Biochemist: What are we starting from?

Structural biologist: An 88-residue minibinder against acylphosphatase from Pseudovibrio. All structures here are computed, as is every verdict on whether binding rises, falls or holds.

Biochemist: The target sequence is: MTSVRVMISGRVQGVGYRHWFQQTANSLRVSGWVRNLSDGRVEAEVSGEEDRVDALLDVAKDGPAFASVTAIERVGPAPVHEGPFKVAF

The starting binder is: DEREEREEIRRELIRILRIAKILYRRTGDPEYKDIFSLLLYLYRKFLRGEGPYRYLTVLRILKEDLGESDDEDDDFDDFDFEPFFFDD

How does it sit?

Structural biologist: Its second and third helices lie against a largely helical face of the target. From helix 2, Leu38 rests on target Thr24, Ser27 and Leu28, and Tyr41 on Trp20, Val59 and Gly63. From helix 3, Ile61 lies against target Asp51 and Arg52, while Arg54 and Asp65 form salt bridges.

Biochemist: The first candidate changes binder leucine 38 to asparagine, tyrosine 55 to phenylalanine and isoleucine 61 to lysine.

Structural biologist: Computed binding goes down sharply, and no reliable placement emerges. Two nonpolar packing residues turn polar, and Tyr55 loses the hydroxyl that bonds to target Asp62. Their separate effects are unknown.

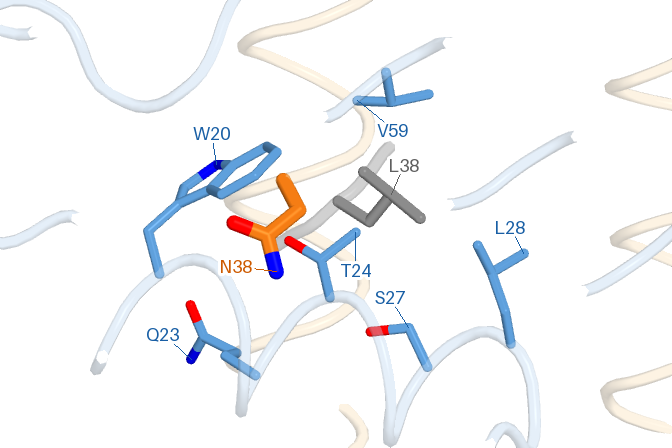
Leucine 38 to asparagine, overlaid on the earlier pose near target Thr24, Ser27 and Leu28, with the old side chain gray, the new orange and the target blue. These views use one predicted model apiece and draw its polar contacts as dashes; the text counts only contacts that most of the models share.

Biochemist: What about aspartate 34 to serine, tyrosine 41 to threonine and valine 58 to tyrosine?

Structural biologist: Predicted binding goes far down. Ser34 trades target Ser27 for Gln23, and Thr41 loses the aromatic ring's contacts. Tyr58 reaches target Thr24, Ser27, Leu28 and Val59, perhaps displacing binder Leu38, which leaves Ser27 and Leu28.

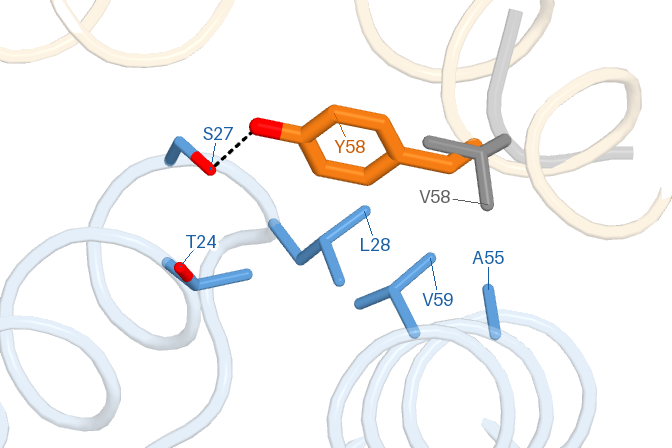
Valine 58 to tyrosine, with target Thr24, Ser27, Leu28 and Val59.

Biochemist: Serine 37 to asparagine with leucine 62 to serine?

Structural biologist: Computed binding drops steeply, leaving the docking uncertain. Ser37 only grazes target Gln23, whereas Leu62 covers Leu28, so lost hydrophobic packing is the likelier cause.

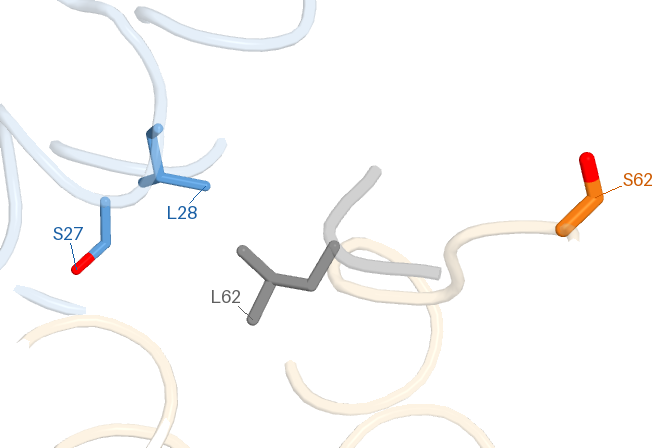
Leucine 62 to serine, overlaid on the earlier pose beside target Ser27 and Leu28.

Biochemist: Glutamate 31 to proline, arginine 60 to phenylalanine and isoleucine 61 to valine?

Structural biologist: A large predicted loss, with no dependable complex. The first two remove the charges that pair with target Arg29 and Asp51, and proline may disturb helix 2.

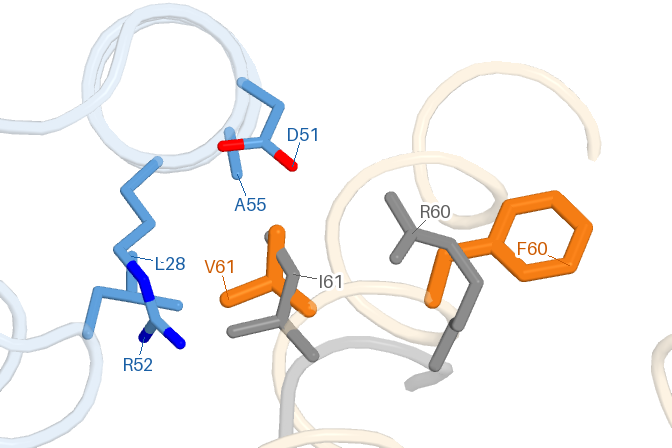
Isoleucine 61 to valine and arginine 60 to phenylalanine, near target Asp51 and Arg52.

Biochemist: Tyrosine 41 to tryptophan and glutamate 64 to arginine?

Structural biologist: Computed binding goes up, and this becomes the reference, the design later candidates build on and are compared with. The larger ring keeps tyrosine's contacts, including a hydrogen bond to the target's Gly63 backbone, and adds Asp62. Arg64 bridges to target Asp51, despite nearby Arg52, where glutamate had no lasting partner. Either could help.

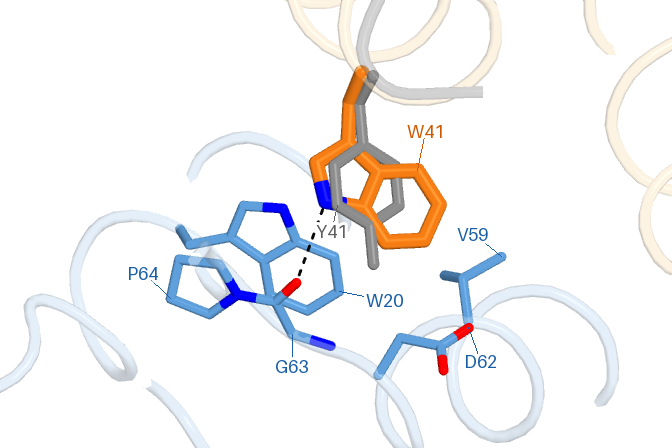
Tyrosine 41 to tryptophan, among target Trp20, Val59, Asp62 and Gly63.

Biochemist: Glutamate 31 to glutamine, isoleucine 35 to lysine and tyrosine 55 to phenylalanine?

Structural biologist: Predicted binding goes up, so all three join the reference. Lys35 adds hydrogen bonding to target Ser27, though it sits near positive Arg29, with which Gln31 no longer forms a salt bridge. Phe55 gives up the bond to target Asp62 but stays on Val59, and binder Lys45 now pairs with Asp62. The credit cannot be divided.

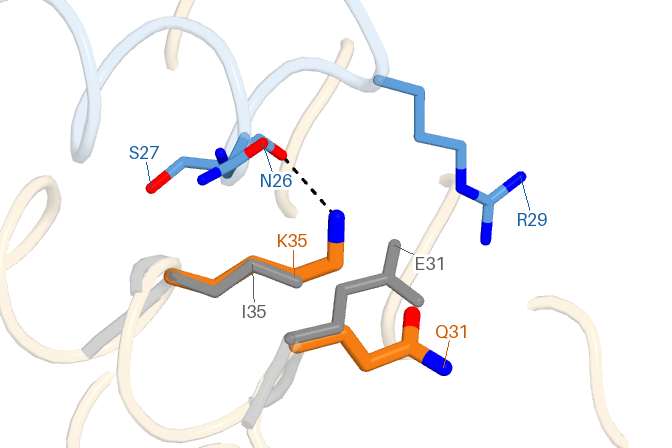
Isoleucine 35 to lysine and glutamate 31 to glutamine, beside target Ser27 and Arg29.

Biochemist: Isoleucine 61 to tryptophan and leucine 62 to phenylalanine?

Structural biologist: Down goes computed binding, by a lot, and the binder has no clear position. The original residues fit against target Ser27, Leu28, Asp51 and Arg52, where two rings may be too bulky.

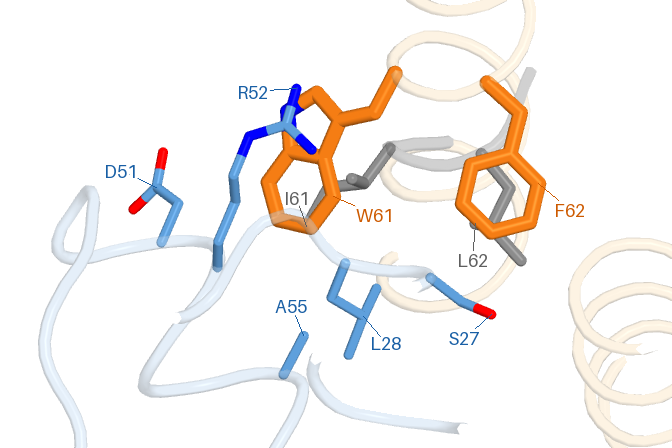
Isoleucine 61 to tryptophan and leucine 62 to phenylalanine, near target Leu28 and Arg52.

Biochemist: Glutamate 50 to phenylalanine and aspartate 65 to asparagine?

Structural biologist: Predicted binding falls heavily, without a credible arrangement. Removing the loop's Glu50 should ease repulsion from target Asp62, so suspicion falls on Asn65, which lacks the charge to bridge target Arg29 and Arg52.

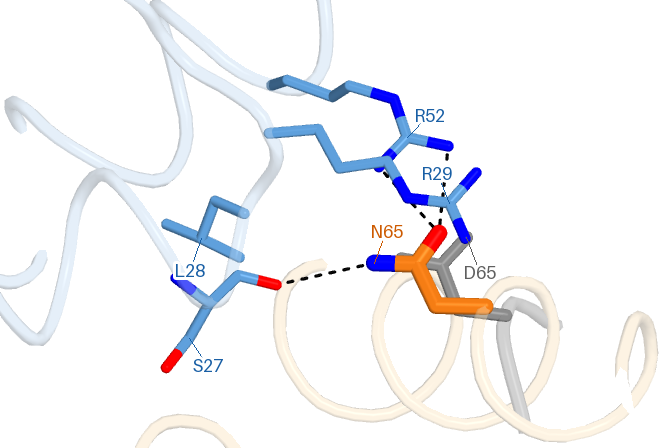
Aspartate 65 to asparagine, beside target Arg29 and Arg52.

Biochemist: Leucine 38 to isoleucine, glutamate 50 to aspartate and aspartate 65 to glutamate?

Structural biologist: Computed binding goes a long way down. Both acids keep their contacts, but Ile38 shifts from target Ser27 and Leu28 toward Gln23, and binder Asp34 stops packing against Asn26 and Ser27. Isoleucine's earlier branch may fit poorly here.

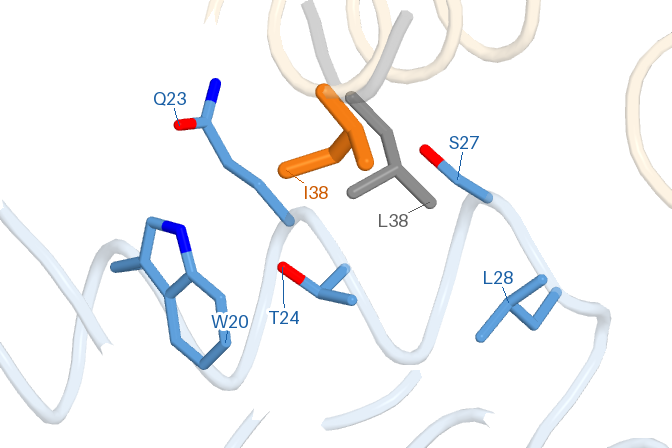
Leucine 38 to isoleucine, with target Gln23, Thr24, Ser27 and Leu28.

Biochemist: Aspartate 34 to lysine, glutamate 50 to leucine and isoleucine 61 to methionine?

Structural biologist: The prediction is much weaker binding and no settled complex. Lys34 reverses a charge beside target Gln23, Asn26 and Ser27, while flexible methionine may fill the space by Leu28 less snugly.

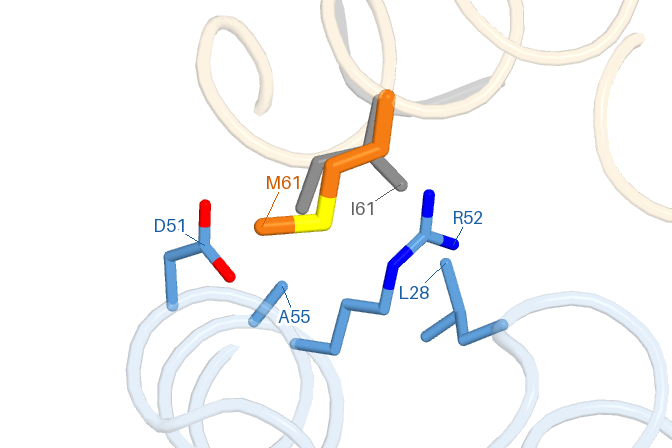
Isoleucine 61 to methionine, near target Leu28, Asp51 and Arg52.

Biochemist: Tryptophan 41 to phenylalanine, arginine 54 to lysine and glutamate 68 to tryptophan?

Structural biologist: Computed binding goes down. Phe41 still packs but has no donor for target Gly63 and loses Asp62. Lys54 holds target Asp62 but releases Asp58, and Trp68 forfeits a salt bridge to Arg29.

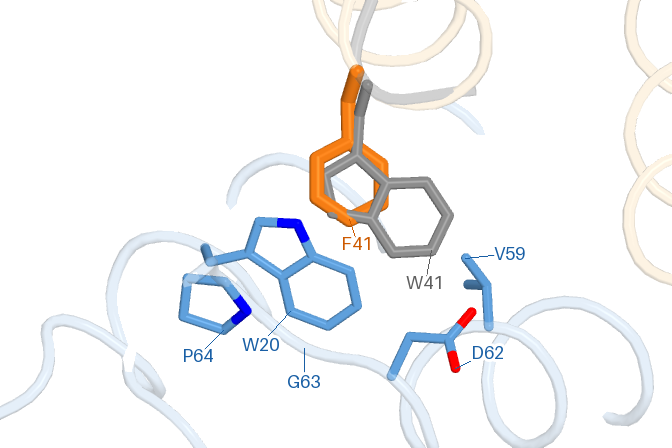
Tryptophan 41 to phenylalanine, among target Trp20, Val59, Asp62 and Gly63.

Biochemist: Aspartate 34 to proline, valine 58 to alanine and isoleucine 61 to asparagine?

Structural biologist: Predicted binding plunges, and the orientation is unresolved. Proline could distort the helix at target Ser27, alanine offers Ala55 less surface, and asparagine puts a polar group by Leu28.

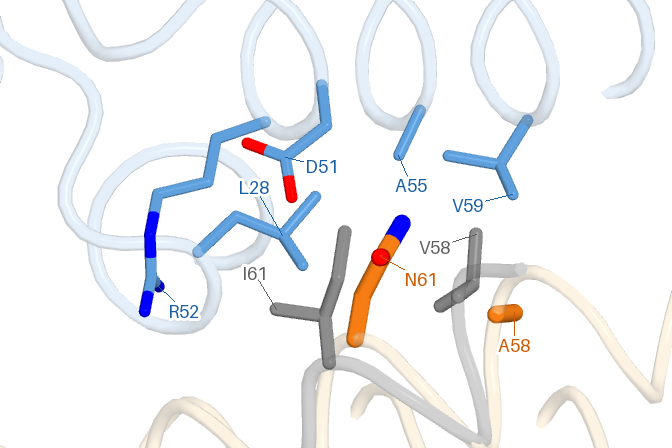
Isoleucine 61 to asparagine and valine 58 to alanine, overlaid on the earlier pose near target Leu28 and Ala55.

Biochemist: Aspartate 34 to threonine, isoleucine 61 to glutamine and aspartate 65 to glutamine?

Structural biologist: Computed binding goes down greatly, with no trustworthy fit. Threonine may alter packing at target Ser27, while the glutamines replace a nonpolar contact with Leu28 and the charge facing Arg29 and Arg52.

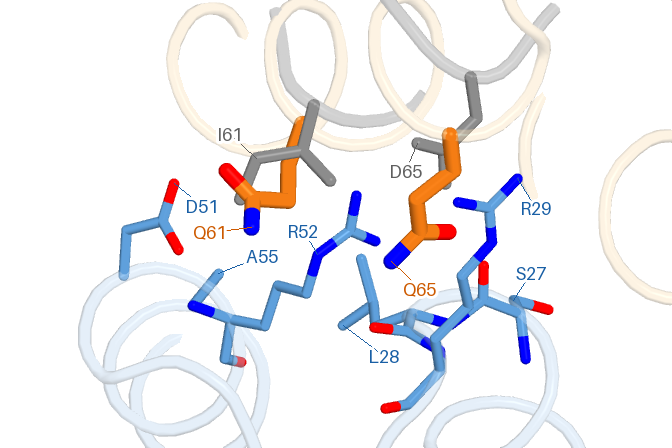
Isoleucine 61 and aspartate 65 to glutamine, overlaid on the earlier pose near target Leu28, Arg29 and Arg52.

Biochemist: Leucine 38 to glutamine and tryptophan 41 to arginine?

Structural biologist: A severe fall in predicted binding, and no convincing placement. Both hydrophobic anchors of helix 2 become polar, which probably suits target Leu28, Trp20 and Val59 poorly.

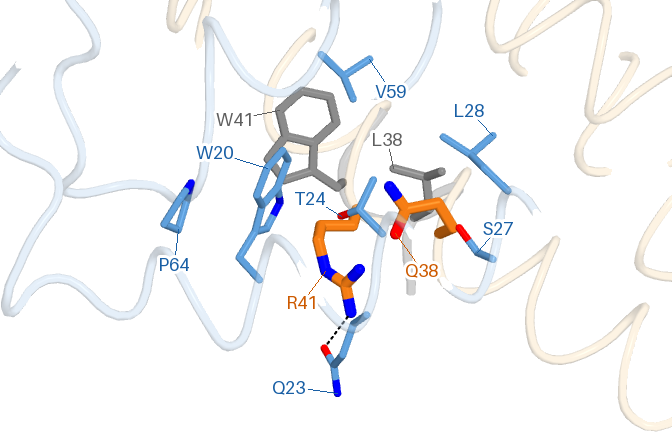
Tryptophan 41 to arginine and leucine 38 to glutamine, near target Trp20, Leu28 and Val59.

Biochemist: Aspartate 65 to glutamate and glutamate 68 to aspartate?

Structural biologist: Computed binding goes down. Glu65 keeps both salt bridges, but shorter Asp68 no longer reaches target Arg29, and binder Asp34 loses packing against Ser27. Length seems to matter as well as charge.

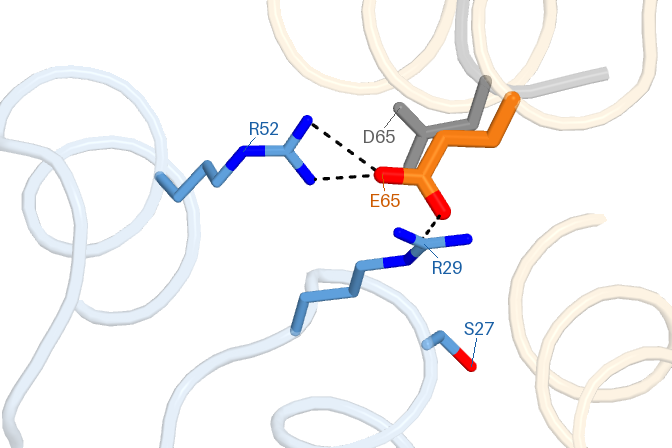
Aspartate 65 to glutamate, beside target Arg29 and Arg52.

Biochemist: Isoleucine 61 to lysine, arginine 64 to aspartate and glutamate 68 to alanine?

Structural biologist: Predicted binding is far lower. Lys61 gains salt bridges to target Glu49 and Asp51, but leaves Leu28 and crowds positive Arg52. Positions 64 and 68 lose their bridges to target Asp51 and Arg29.

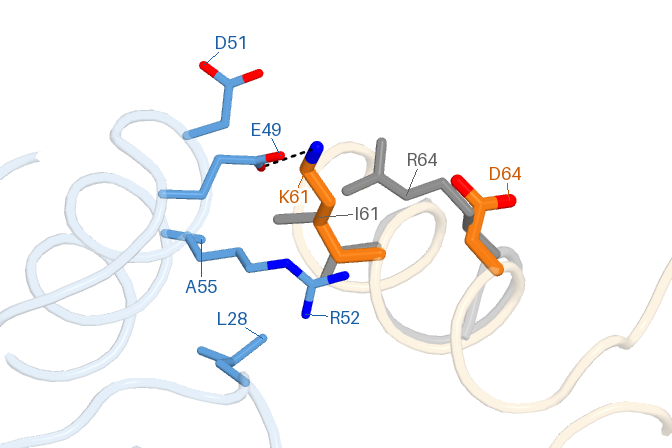
Isoleucine 61 to lysine and arginine 64 to aspartate, near target Glu49, Asp51 and Arg52.

Biochemist: Glutamate 50 to arginine, valine 58 to alanine and isoleucine 61 to valine?

Structural biologist: Computed binding goes up, making this the reference. Arg50 has no steady partner but ends the repulsion from target Asp62. Val61 keeps isoleucine's contacts, and Ala58 only brushes the target. Binder Phe55 and Arg54 now pack against target Asp58, though Arg54 loses its polar bonds there. Smaller side chains may let the helix settle differently. Val61 and Ala58 each appeared in a losing candidate, so context evidently matters.

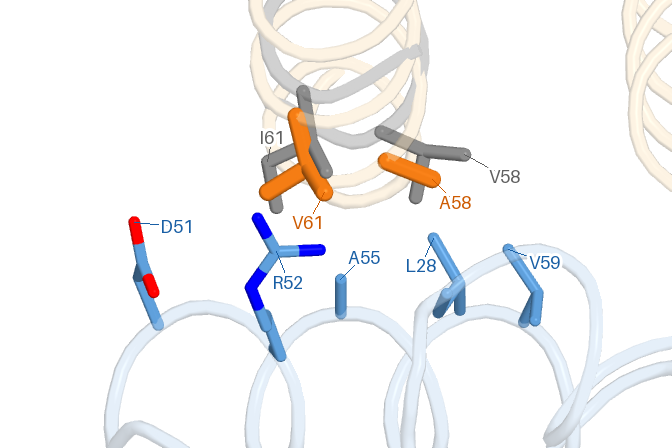
Isoleucine 61 to valine and valine 58 to alanine, near target Leu28, Arg52 and Ala55.

Biochemist: Tryptophan 41 to phenylalanine, threonine 57 to phenylalanine and valine 61 to arginine?

Structural biologist: Predicted binding goes down drastically, and the docking is doubtful. Phe41 cannot hydrogen-bond to target Gly63, Phe57 may crowd Ala55, and Arg61 would face Arg52's like charge.

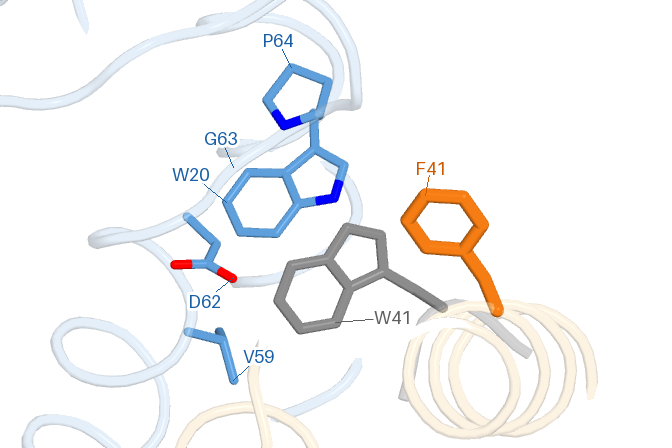
Tryptophan 41 to phenylalanine, overlaid on the earlier pose near target Trp20, Val59 and Gly63.

Biochemist: Leucine 42 to valine, lysine 45 to valine and aspartate 65 to alanine?

Structural biologist: Computed binding suffers a large drop, with no well-defined complex. Leu42 hardly meets target Val59, so the likelier cost is the lost charges, Lys45's facing target Asp62 and Asp65's facing Arg29 and Arg52.

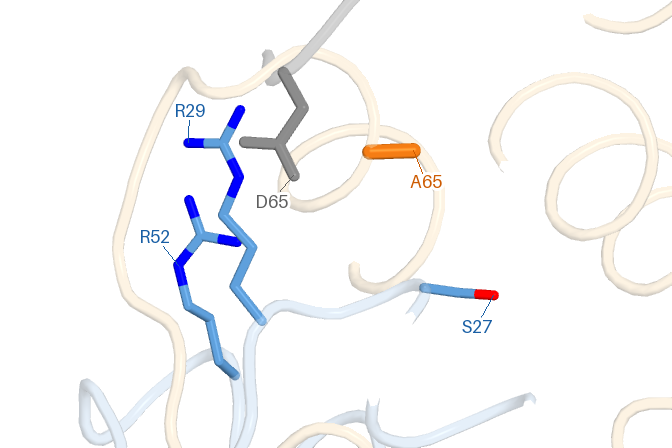
Aspartate 65 to alanine, overlaid on the earlier pose beside target Arg29 and Arg52.

Biochemist: Which design comes out best?

Structural biologist: The one carrying Gln31, Lys35, Trp41, Arg50, Phe55, Ala58, Val61 and Arg64. Its predicted binding is far above the starting design's, and its interface is modelled with confidence.

Its sequence is: DEREEREEIRRELIRILRIAKILYRRTGDPQYKDKFSLLLWLYRKFLRGRGPYRFLTALRVLKRDLGESDDEDDDFDDFDFEPFFFDD

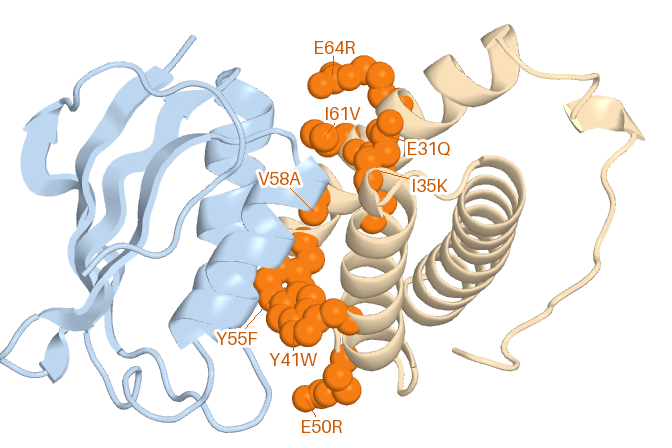
The final complex, with the target pale blue, the binder pale orange and side chains differing from the start as orange spheres.

Biochemist: So what does this target want from a binder?

Structural biologist: The predictions favor compact nonpolar residues around target Leu28: leucines at binder positions 38 and 62, valine or isoleucine at 61, and something small at 58. Position 41 suits a large aromatic that covers target Trp20 and Val59 and donates a hydrogen bond to Gly63. Asp34 and Lys35 hold target Ser27, and Phe55 covers Val59.

Around that core, they favor complementary charges: binder Asp65 and Glu68 at target Arg29, with Asp65 also at Arg52; Lys45 and Arg54 at target Asp62; and Arg64 at target Glu49 and Asp51.

They argue against polar residues at 38, 61 or 62, bulk at 58 or 61, neutralizing 65, shortening 68 and, more tentatively, an acid at 50. Because the substitutions always come in groups, each preference is an inference.